Client: The target is a cupin domain-containing protein from Actinomycetota: MTAVVRGRLRNPADAPVRGERVDQVLRVGDLLVEQILSAAPDHPVEFVQDHDEWVVVLGGAAVLDVDGERLELGPGDWVLLPSGAPHRLLDNDPGTSWLAVHLPRSSRGRAEPASSPTTSGRAKPA
The starting nanobody, numbered sequentially along its chain, is: QVQLQESGGGLVQAGDSLRLSCAASGRTDGVGTRGWFRQAPGKEREFVAGIFLKGGVTHYADFVKGRFTISRDNVKNTVYLQMNSLKPEDTAVYYCAAARVYGGRVILGEIDYWGQGTQVTVSS

Consultant: All structures and binding changes here come from computer prediction, not lab measurement.

Client: What does the nanobody's G104R do? This CDR3 glycine makes a backbone hydrogen bond with target D50.

Consultant: The variant is expected to be a weaker binder. It has no reliable pose, so the cause is uncertain, but a long side chain may disturb that close backbone pairing.

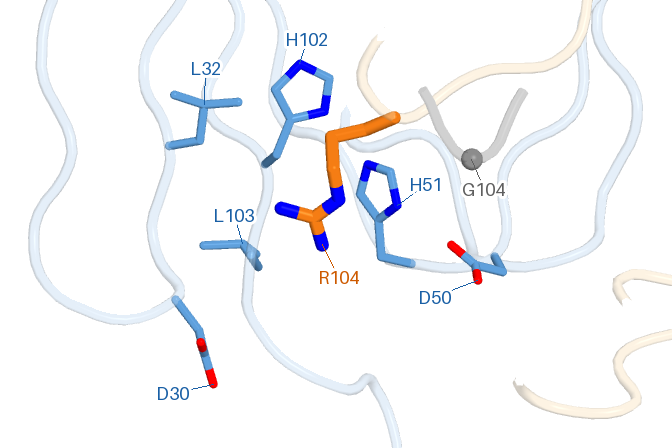
G104R near target L32, D50, H51 and H102, with the old side chain gray, the new one orange and target residues blue. In every panel, a dashed line is a polar contact in that particular model; some don't hold up in repeat predictions, and the text doesn't count them.

Client: And R105M? The binder's R105 forms a salt bridge with target E20 and rests against F47.

Consultant: The calculation disfavors it and finds no convincing placement. Methionine keeps a long, greasy chain but has no charge to offer E20, which may be the problem.

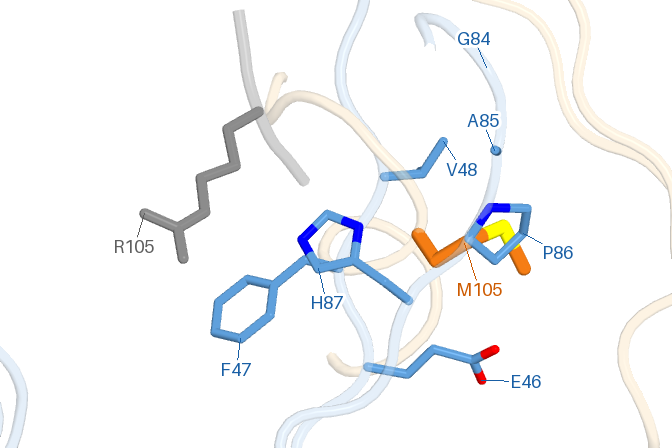
R105M overlaid on the parent's pose, near target E46, F47 and V48.

Client: Next in CDR3, I107 lies against target V45 and F47. What about I107P?

Consultant: Expect a weaker binder, with its docking unresolved. Proline probably distorts a stretch where both neighbors make backbone hydrogen bonds to the target.

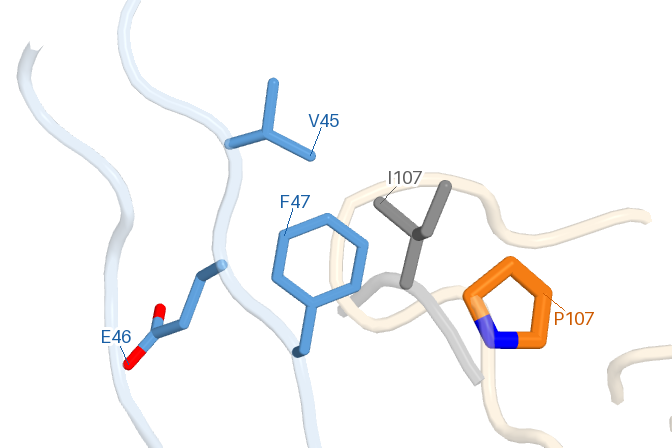
I107P overlaid on the parent's pose, beside target V45, E46 and F47.

Client: In CDR2, T58 only grazes target G84. How does T58I fare?

Consultant: It is disfavored by the calculation, and no dependable pose emerges. So faint a contact doesn't explain the loss.

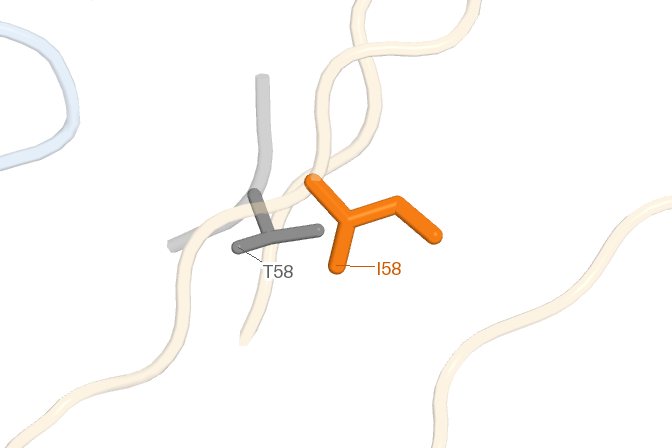
T58I, with no target residue close enough to draw.

Client: Suppose the swaps are T58I/R105Y, changing both that light touch on G84 and the arginine that meets E20 and F47.

Consultant: The pair is expected to bind more weakly, again without a settled pose. Tyrosine cannot form the salt bridge, but T58I is disfavored alone, so its share is unclear.

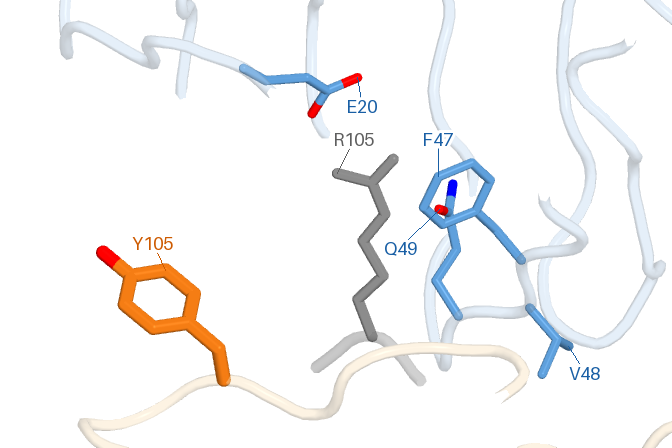
R105Y overlaid on the parent's pose, near target E20, F47, V48 and Q49.

Client: What about V106I/I107Y? V106 pairs its backbone with target V48, and I107 contacts V45 and F47.

Consultant: The calculation disfavors this variant and cannot place it with confidence. Extra bulk may crowd the backbone pairing, though either swap could be responsible.

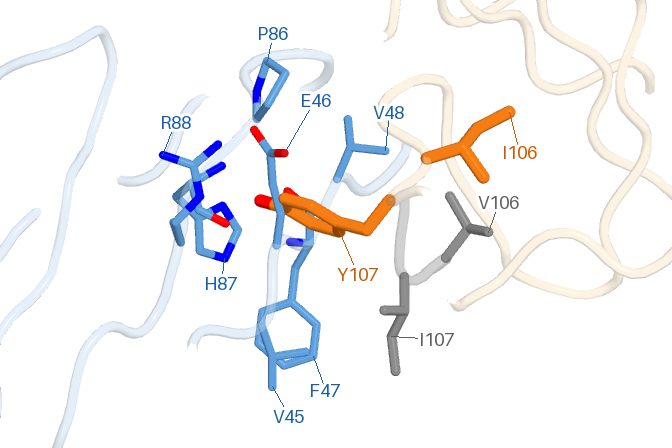
V106I/I107Y overlaid on the parent's pose, near target V45, F47, V48 and P86.

Client: T33 in CDR1 has no steady contact with the target. What happens with T33Y?

Consultant: It is expected to be a much stronger binder and becomes the parent. Y33 just brushes target V48, while the binder's H59 and L108 lose contact with P86. That hardly explains so large a gain; perhaps the ring supports the binding loops.

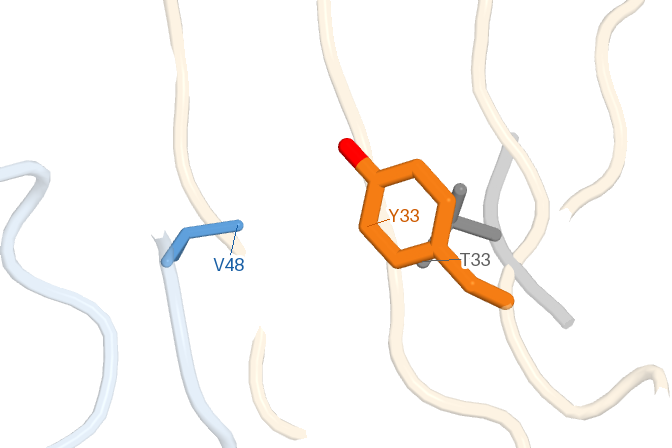
T33Y beside target V48.

Client: The next round is K54R. That CDR2 lysine lightly touches D50 and R105 of the target.

Consultant: Predicted binding is about the same, so the parent stays. R54 sits near the target's R105, a like charge, which may offset any benefit from the longer side chain.

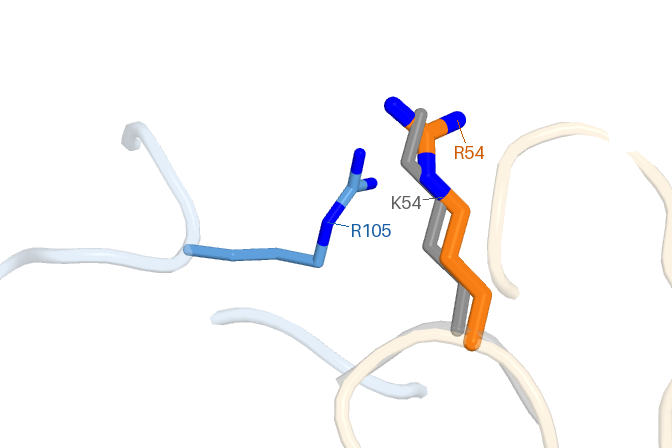
K54R beside the target's R105.

Client: And G55Y/G103N? G55 in CDR2 makes no lasting contact, and G103 in CDR3 only skims target H51.

Consultant: The calculation favors the pair, and both carry forward. Y55 lies against the target's D50 and R105, while N103 contacts L32 and E34 and hydrogen-bonds to E34. Both plausibly fill space that glycine leaves empty, but neither can take the credit alone.

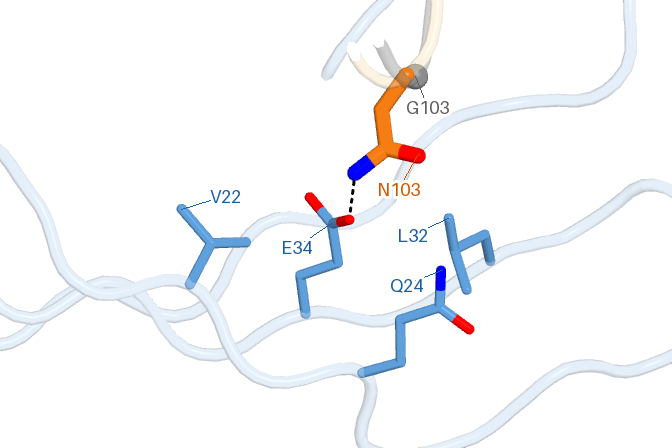
G103N near target V22, Q24, L32 and E34.

Client: On this parent, what does G104E do to the glycine bonded to D50?

Consultant: A weaker binder is expected. E104 reaches target L32, H51 and H102, and some packing appears elsewhere, but the backbone bond to D50 goes. So do N103's hydrogen bond to E34 and the binder's R105 contact with Q49. The added packing apparently cannot make up for that.

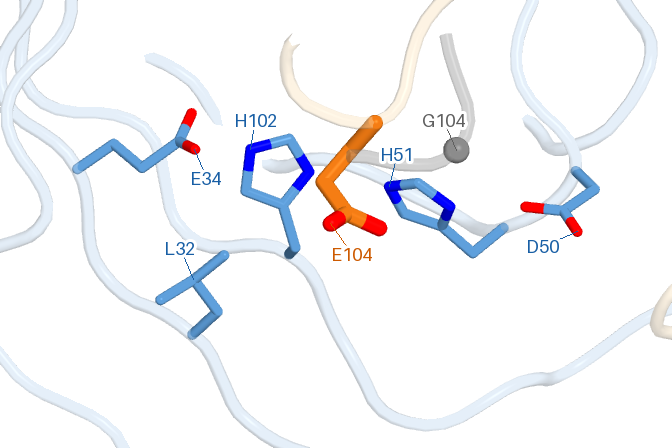
G104E among target L32, E34, D50, H51 and H102.

Client: What about Y33F, where the tyrosine is just within reach of target V48?

Consultant: It is disfavored by the calculation, even though F33 packs more fully against V48. The missing hydroxyl seems to matter, but the contacts don't show why.

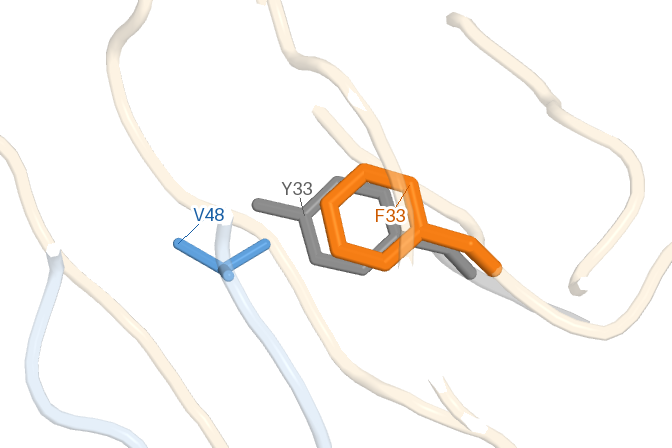
Y33F beside target V48.

Client: Now F52R/N103L. F52 in CDR2 covers target V48, Q49 and D50, and N103 meets L32 and hydrogen-bonds to E34.

Consultant: This is expected to be a far weaker binder, with no trustworthy pose. Arginine puts a charge into a hydrophobic contact, and leucine cannot hydrogen-bond through its side chain. Either or both could be the cause.

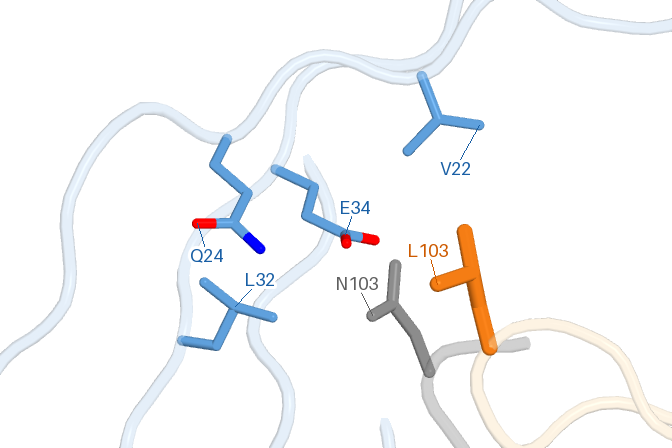
N103L near target V22, Q24, L32 and E34.

Client: How does G104R fare on the current parent, where the glycine still bonds to D50?

Consultant: The calculation disfavors it here too. R104 contacts target L32 and H51 but approaches the positive R27. Its backbone bond to D50 is lost, as are Y55's contact with D50 and N103's bond to E34, although H59 picks up G84 and P86. Since both charges are disfavored here, side-chain bulk or the loss of glycine's flexibility is the likelier cause.

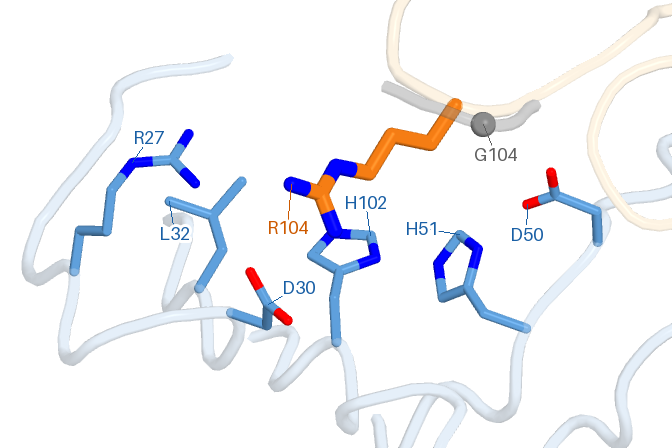
G104R among target R27, L32, D50, H51 and H102.

Client: Then G30D/F52I/K54R? G30 in CDR1 has no steady contact, F52 covers target V48, Q49 and D50, and K54 grazes D50.

Consultant: Together they are expected to give a stronger binder, and this is the new parent. D30 stays off the target, I52 keeps the phenylalanine's contacts, and R54 forms a salt bridge with D50. V106 gains packing with V48, while N103 loses its E34 bond and I107 leaves V45. The salt bridge may help, but K54R alone was neutral on an earlier parent, so the gain belongs to the set.

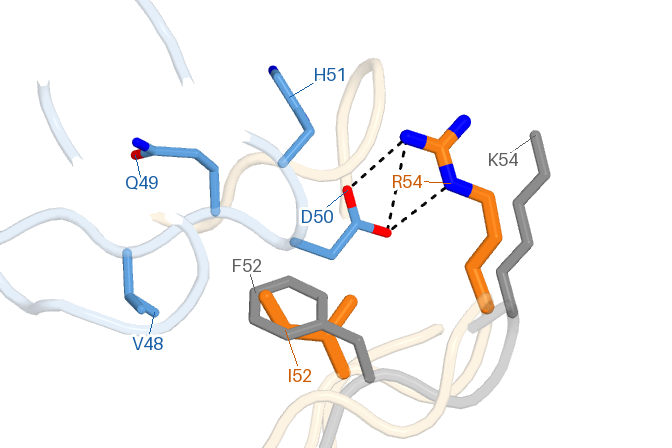
F52I/K54R beside target V48, Q49, D50 and H51.

Client: L108 in CDR3 makes a backbone hydrogen bond with target E46 and nestles against E46 and V48. What about L108I?

Consultant: The calculation sees little difference, so leucine stays. I108 keeps those contacts and adds F47 and P86, and I107 regains V45. Either branched hydrophobic residue seems to fit, and extra contacts need not improve the prediction.

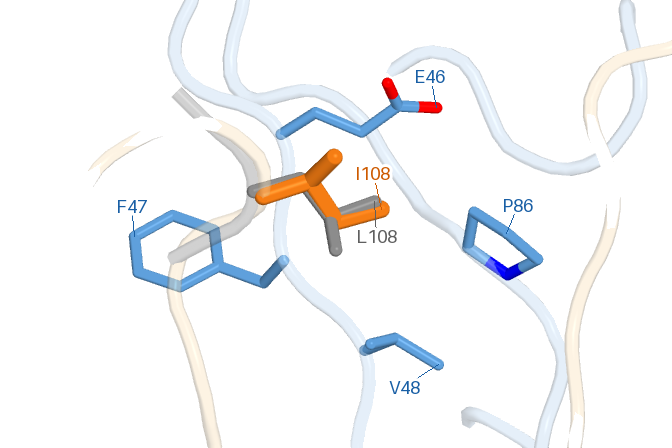
L108I beside target E46, F47, V48 and P86.

Client: And L108N, at that same contact with E46 and V48?

Consultant: It is strongly disfavored, and no reliable pose remains. Asparagine is similar in size but polar, so with isoleucine tolerated, hydrophobic character looks like the requirement.

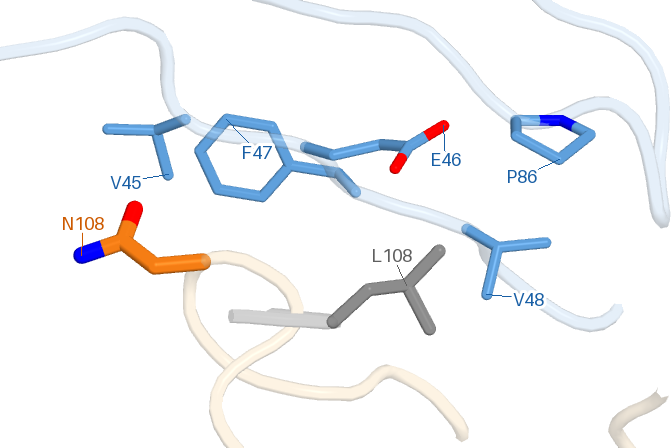
L108N overlaid on the parent's pose, near target E46, F47, V48 and P86.

Client: R100 in CDR3 makes no consistent target contact. What does R100E do?

Consultant: Expected binding is essentially unchanged, and the swap is not kept. E100 also stays off the target, which probably explains why reversing the charge matters so little.

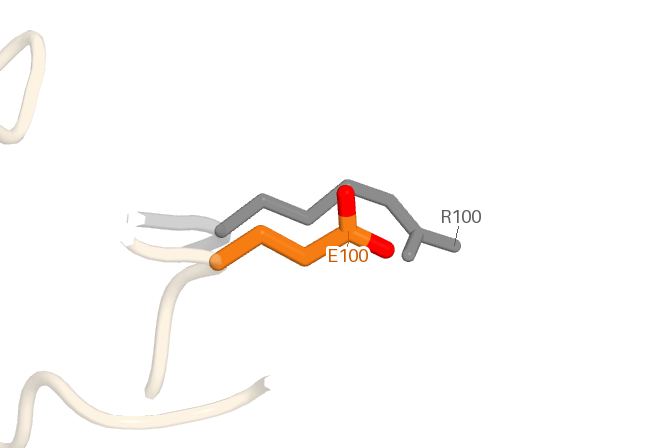
R100E, with no target residue close enough to draw.

Client: What about V31R in CDR1, another position without a steady contact?

Consultant: The calculation rates it about level with the parent, which stays. R31 finds no lasting partner. Elsewhere N103 regains its bond to E34 and V106 loses its packing against V48, changes that may be minor or may cancel.

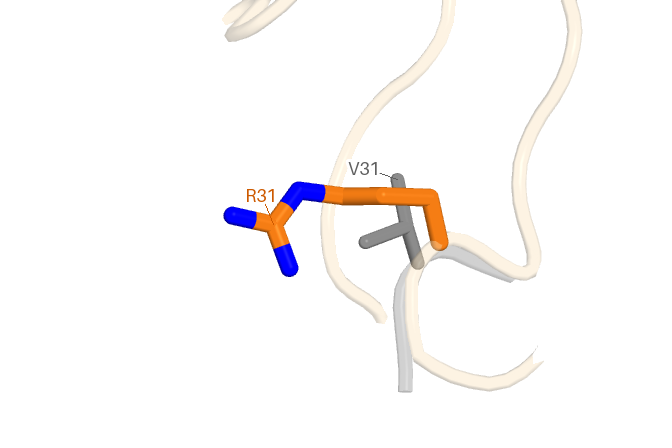
V31R, with no target residue close enough to draw.

Client: Which design comes out best overall?

Consultant: The one carrying G30D/T33Y/F52I/K54R/G55Y/G103N, which has a confidently predicted interface and is expected to be a far stronger binder than the start: QVQLQESGGGLVQAGDSLRLSCAASGRTDDVGYRGWFRQAPGKEREFVAGIILRYGVTHYADFVKGRFTISRDNVKNTVYLQMNSLKPEDTAVYYCAAARVYNGRVILGEIDYWGQGTQVTVSS

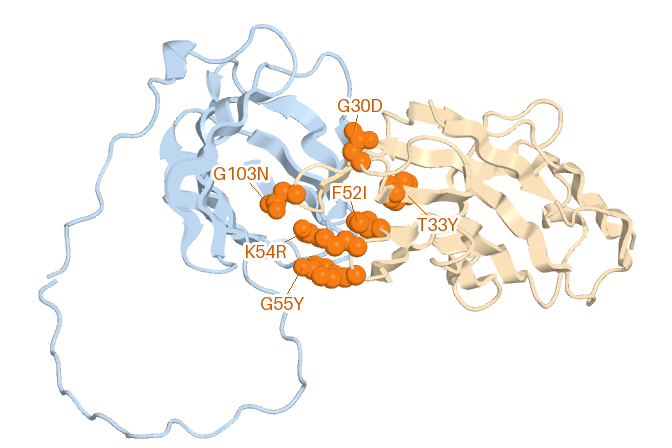
The final complex, with the target pale blue, the binder pale orange and the changed side chains as orange spheres.

Client: So what does this target want from a binder?

Consultant: The predictions favor a CDR3 that runs along the target's E46 to D50 stretch, with backbone hydrogen bonds from binder G104 to D50, V106 to V48 and L108 to E46. They favor glycine at 104, arginine at 105 to pair with E20, isoleucine at 107 against F47, and leucine or isoleucine at 108 against V48.

In CDR2, the favored design has a hydrophobic residue at 52 over target V48 to D50. R54, Y55 and V57 gather around D50, and H59 meets V48 and P86. I52, R54 and Y55, like N103 in CDR3, are favored only as parts of combined swaps. The clearest single gain is tyrosine at 33, where phenylalanine falls short.

The predictions argue against large charged side chains at 104, removing the charge at 105, proline at 107, isoleucine at 58 and a polar residue such as asparagine at 108. The charge changes at 31 and 100, away from the contacts, make little predicted difference.